# Recognition of a Paenibacillus AraC/XylS-type domain by an antibody Fv

The surface this antibody covers is a patchwork of helices and connecting loops, with acidic and basic side chains interspersed among hydrophobic ones. It belongs to an HTH araC/xylS-type domain-containing protein from Paenibacillus, and the sequence shown may be just one domain of it.

Target: MNYSPNYLTKVFRKETGVNFSDYLSEYRMNMAKQWLLETDMKIFEIAEKLKYNTPANFIRYFRKLGGTTPGQYRDSFLKK

Starting antibody: VH: EVQLQQSGPELVKPGASVKISCKASGYIFTKSRINWMKQSPEKSLEWIGEISPRSGKTTDNQKFKAKATLTVDKSSSTAYMQLKSLTSEDSAVYYCARDEIGYWGQGTSVTVSS VL: DIVLTQSPASLAVSLGQRATISCRASESTENVENNIMQWYQQKPGQPPKVLIYATDILHSGVPARFSGSGSGTDFSLNIHPVEEDDIAMYFCQQSSKNRATFGGGTKLEIK

However plausible they seem, the structures and binding effects described here are computed predictions, not measurements. Residues are numbered sequentially along each chain, without an antibody numbering scheme.

In the starting model, heavy-chain Glu50 and Asp99 form salt bridges with target Lys42, heavy-chain Arg33 with target Asp40 and Glu45, and heavy-chain Arg98 with target Asp75. The light chain rests against target Phe44, Ala56, Arg63 and Thr69. Each design is built on the best so far, the incumbent, and compared with it.

## 1. Heavy-chain K31I

The replacement K31I in CDR-H1 leaves predicted binding about the same. The lysine hydrogen-bonds to the backbone of target Leu37 and lies against Glu38 and Leu78. Isoleucine cannot make that bond but meets target Arg74 and Leu78, so nonpolar contact may offset the loss. The starting antibody remains the incumbent.

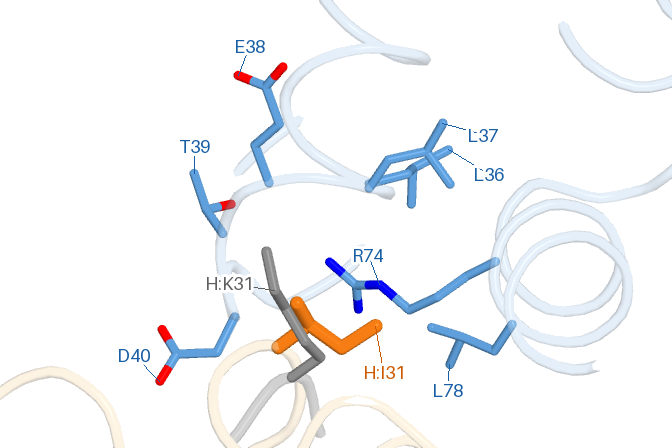
Heavy-chain K31I, with the old side chain in gray, the new one in orange, and target residues including Leu37, Arg74 and Leu78 in blue. Throughout, dashed lines are the polar contacts of just the one model drawn; a bond that most other predictions lack is treated as absent in the text.

## 2. Heavy-chain R54F

With R54F in CDR-H2, the design roughly matches the incumbent in silico. Arginine only grazes target Glu38, Thr39 and Asp40, and phenylalanine only grazes Asp40. Such loose engagement probably explains why exchanging a charge for an aromatic ring matters little. Arginine stays.

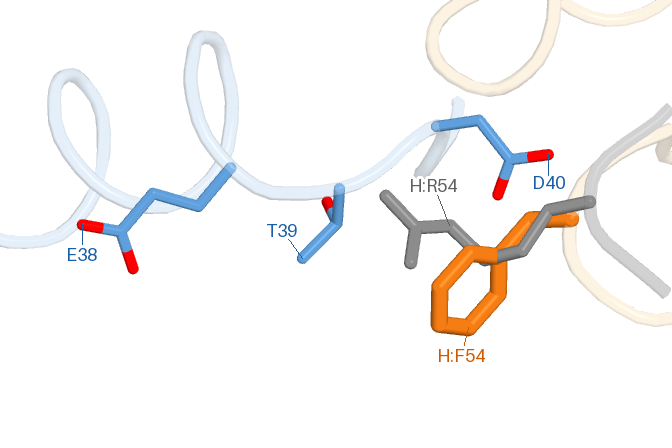
Heavy-chain R54F beside target Glu38, Thr39 and Asp40.

## 3. Heavy-chain I101E

Predicted binding is stronger with I101E in CDR-H3. Isoleucine has no persistent partner, whereas glutamate hydrogen-bonds to target Thr69 and sits against Gly71. The antibody also shifts: heavy-chain Lys31 gains a backbone hydrogen bond to target Arg74, while heavy-chain Tyr103 loses its hydrogen bond to target Asp75.

A carboxylate suits a threonine neighbor, but the benefit could also come from removing isoleucine or from the altered pose. This design becomes the incumbent.

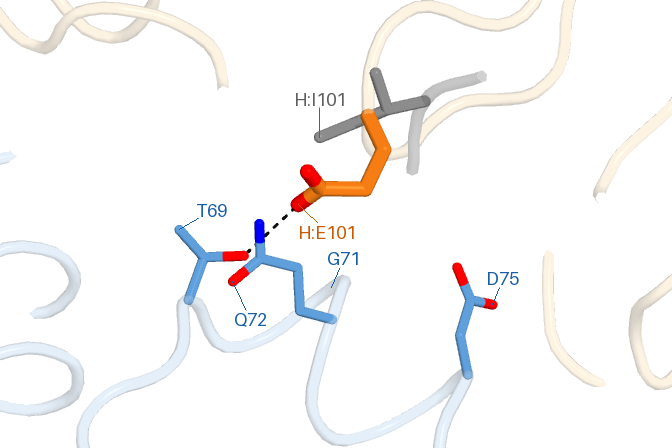
Heavy-chain I101E with target Thr69, Gly71, Gln72 and Asp75.

## 4. Light-chain D56S

D56S in CDR-L2 makes no appreciable difference to predicted binding. Aspartate's salt bridge with target Arg60 gives way to a hydrogen bond from serine, suggesting that a neutral polar partner serves this arginine about as well. The replacement is not kept.

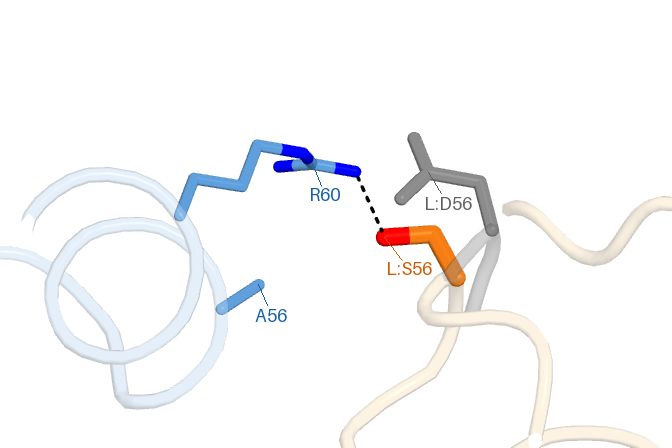
Light-chain D56S near target Ala56 and Arg60.

## 5. Light-chain I57V

The neighboring replacement, I57V, also performs on a par with the incumbent in silico. Isoleucine touches target Ile59 and Arg60, while the shorter valine touches Ala56 and Ile59. The helix appears to accept either branched hydrophobic side chain, and isoleucine is retained.

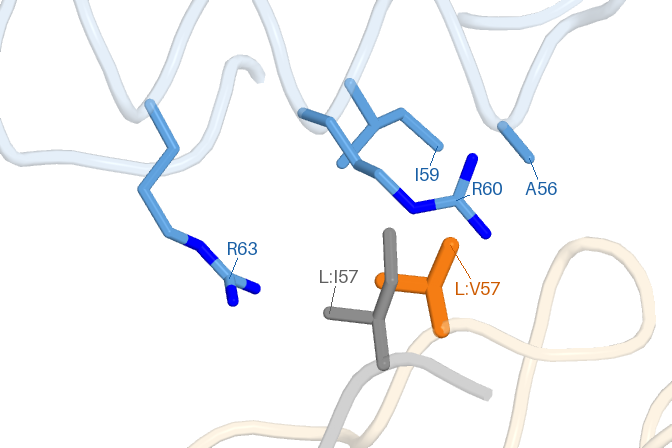
Light-chain I57V with target Ala56, Ile59, Arg60 and Arg63.

## 6. Heavy-chain D99G

The design carrying D99G in CDR-H3 underperforms in silico. Aspartate forms a salt bridge with target Lys42, and glycine removes that charge while possibly loosening the loop. The model finds no reliable placement for this variant, so both explanations are inferences. Aspartate stays.

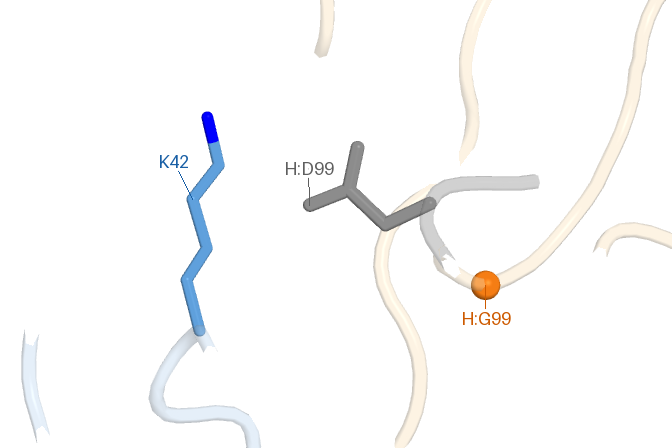
Heavy-chain D99G and target Lys42.

## 7. Heavy-chain E50Y

E50Y in CDR-H2 makes predicted binding much weaker. This glutamate is the other acidic partner of target Lys42. Tyrosine is neutral and larger, so it may both deprive the lysine of a countercharge and crowd it, although the new complex is too uncertain to show this. The incumbent stands.

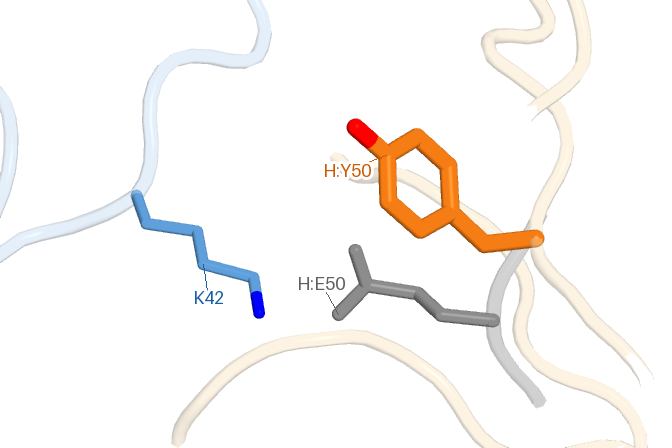
Heavy-chain E50Y and target Lys42.

## 8. Heavy-chain I28G

Predicted binding is essentially unchanged by I28G in CDR-H1. Isoleucine brushes target Phe77 and Leu78, and glycine makes only glancing contact with Lys79. The side chain seems to contribute little in this incumbent, and the replacement is not carried forward.

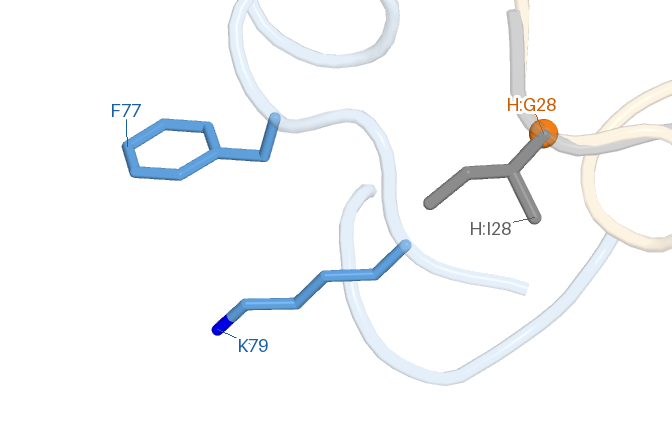
Heavy-chain I28G near target Phe77 and Lys79.

## 9. Heavy-chain K31Y

With K31Y in CDR-H1, predicted binding is weaker. The incumbent's lysine lies against target Leu37 and Arg74, bonding to the backbone of the former and, through its own backbone, to the latter. The tyrosine variant yields no dependable pose.

Isoleucine is tolerated here in the starting antibody, so loss of charge alone is an unconvincing explanation. The broad, rigid ring may simply fit poorly. Lysine is retained.

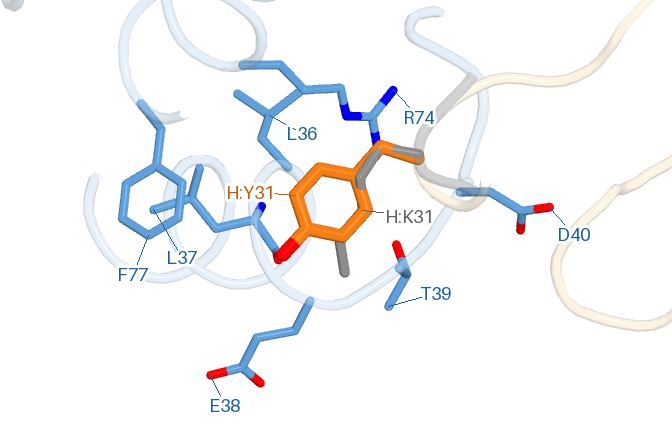
Heavy-chain K31Y among target residues including Leu37, Arg74 and Phe77.

## 10. Heavy-chain E50W

The CDR-H2 replacement E50W underperforms the incumbent in silico by a wide margin. Tryptophan cannot reproduce the salt bridge to target Lys42, and the antibody's placement is again uncertain. Both aromatic replacements at this position remove charge and add bulk, so the two effects cannot be separated. Glutamate stays.

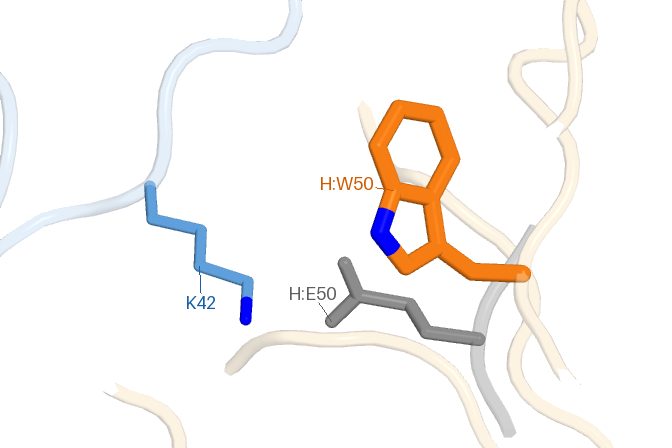
Heavy-chain E50W and target Lys42.

## 11. Heavy-chain K31R

K31R in CDR-H1 makes predicted binding much stronger. Arginine preserves lysine's contacts with target Leu37 and Arg74 and adds side-chain hydrogen bonds to the backbones of Arg74 and Phe77.

The charge is the same, so geometry is the likely cause. A guanidinium group reaches farther than lysine's amine and spreads its donors across a plane, allowing it to link backbone carbonyls from separate stretches of the target. This design is the new incumbent.

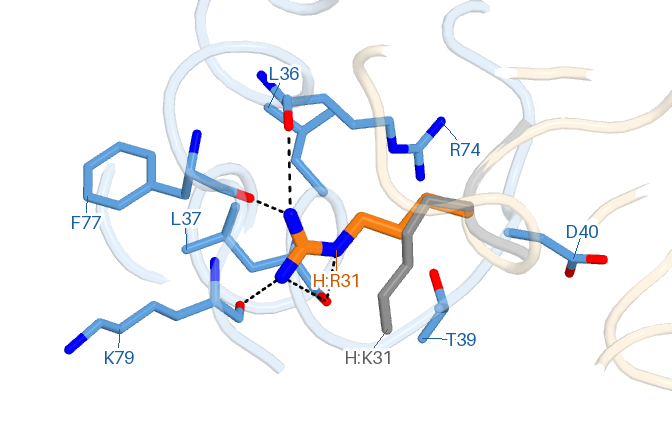
Heavy-chain K31R among target residues including Leu37, Arg74 and Phe77.

## 12. Heavy-chain R98M

Predicted binding is far weaker after R98M in CDR-H3. Arginine pairs with target Asp75, whereas methionine offers a long, flexible chain without the charge. Loss of the salt bridge is a reasonable explanation, though no trustworthy pose emerges to confirm it. The incumbent keeps its arginine.

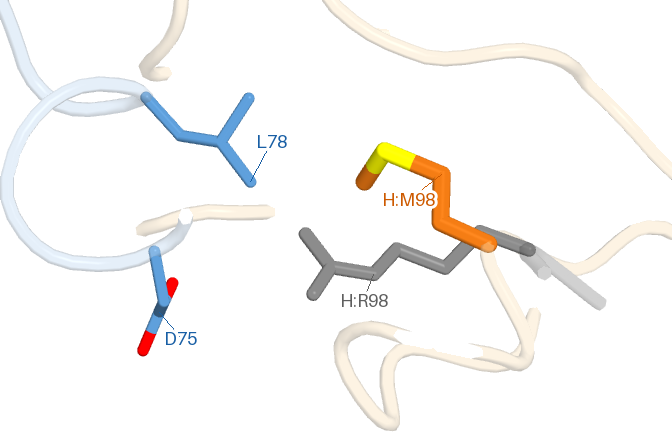
Heavy-chain R98M with target Asp75 and Leu78.

## 13. Heavy-chain E101G

The design with E101G in CDR-H3 is about level with the incumbent in silico. Glycine gives up the hydrogen bond to target Thr69 and the contact with Gly71, and finds no lasting substitute.

These contacts therefore do not readily explain the gain in design 3. Removing isoleucine may be what matters there, or heavy-chain Arg31 may now make the glutamate dispensable. Glutamate is carried forward.

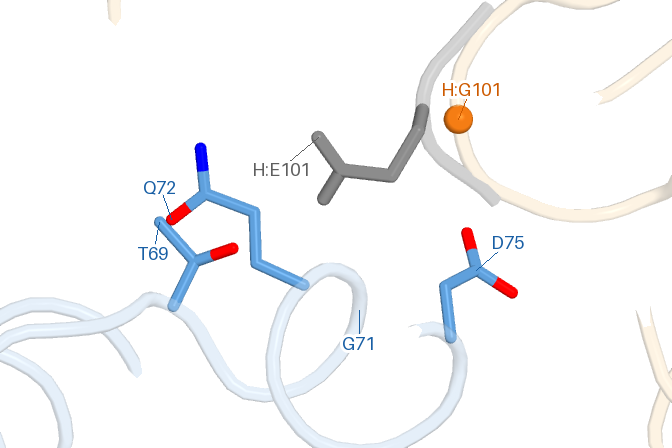
Heavy-chain E101G with target Thr69, Gly71, Gln72 and Asp75.

## 14. Heavy-chain R31I with light-chain V32P and N98Y

Combining heavy-chain R31I with light-chain V32P and N98Y gives much weaker predicted binding. Heavy-chain Ile31 touches target Leu37 and Leu78 but lacks arginine's hydrogen bonds to the target backbone. In CDR-L3, tyrosine forfeits asparagine's hydrogen bond to target Lys42. In CDR-L1, neither valine nor proline engages the target steadily, though proline could reshape the loop.

Losing the arginine is a plausible cause given design 11, but this combination does not isolate it. None of the replacements is kept.

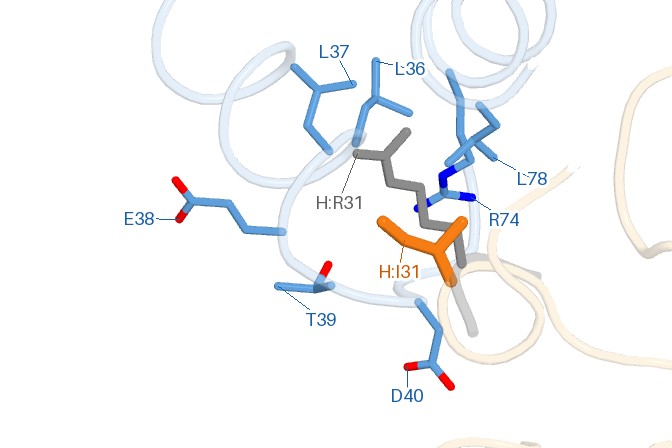
Heavy-chain R31I among target residues including Leu37, Arg74 and Leu78.

## 15. Heavy-chain R33H with light-chain E33R and D56E

Together, heavy-chain R33H and light-chain E33R and D56E outperform the incumbent in silico. In CDR-H1, arginine forms salt bridges with target Asp40 and Glu45 but places a positive charge near Lys42. Histidine surrenders those bridges, keeps the packing and the bond to the Asp40 backbone, and hydrogen-bonds to the Asp40 side chain. Being mostly neutral, it may relieve repulsion, and the salt bridge from heavy-chain Asp99 to target Lys42, not steady in the incumbent, reappears.

In CDR-L1, arginine lies against target Phe44 as glutamate does. In CDR-L2, the longer glutamate retains the salt bridge to target Arg60 and also reaches Ala56. No single replacement can take the credit, and all three are carried forward.

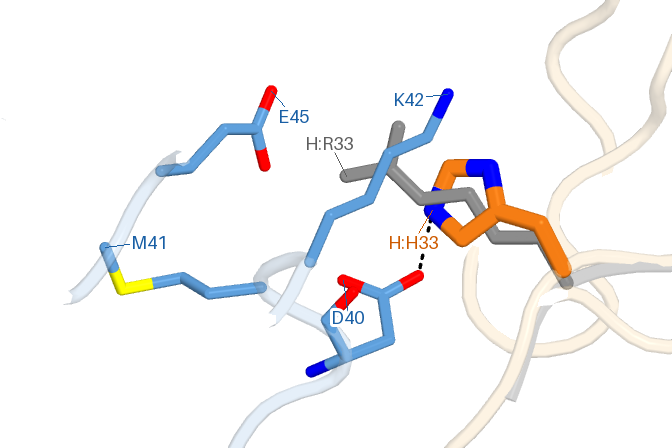
Heavy-chain R33H with target Asp40, Met41, Lys42 and Glu45.

## The resulting antibody and the target's preferences

Design 15 is the best overall, carrying heavy-chain K31R, R33H and I101E with light-chain E33R and D56E. Its predicted binding is much stronger than that of the starting antibody, and its interface is modelled with moderate confidence.

Final antibody: VH: EVQLQQSGPELVKPGASVKISCKASGYIFTRSHINWMKQSPEKSLEWIGEISPRSGKTTDNQKFKAKATLTVDKSSSTAYMQLKSLTSEDSAVYYCARDEEGYWGQGTSVTVSS VL: DIVLTQSPASLAVSLGQRATISCRASESTENVRNNIMQWYQQKPGQPPKVLIYATEILHSGVPARFSGSGSGTDFSLNIHPVEEDDIAMYFCQQSSKNRATFGGGTKLEIK

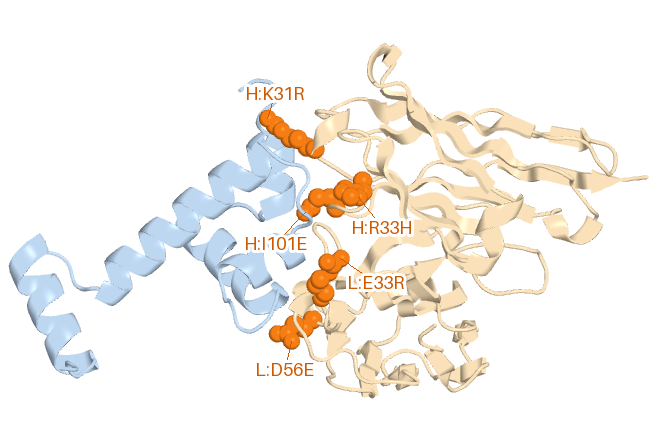
The final complex, with the target in pale blue, the antibody in pale orange and side chains that differ from the start as orange spheres.

The predictions favor an interface carried by polar heavy-chain residues. Arginine is preferred at position 31, where it donates hydrogen bonds to the target backbone around Leu37 and Arg74. Acidic side chains at heavy-chain positions 50 and 99 complement target Lys42, and heavy-chain Arg98 complements target Asp75. Heavy-chain His33 appears to suit the target's Asp40 to Lys42 loop, although its support comes only from a combined design.

The light chain covers target Phe44 and the helix around Ala56 to Arg60, where the predictions accept an acidic or small polar residue at light-chain position 56 and either isoleucine or valine at 57. Heavy-chain positions 28 and 54 also tolerate the replacements tried, and 101 accepts glutamate or glycine. The changes to avoid, on these predictions, are removing the countercharges for target Lys42 or Asp75, placing a large aromatic residue at heavy-chain position 50, and putting tyrosine at heavy-chain position 31.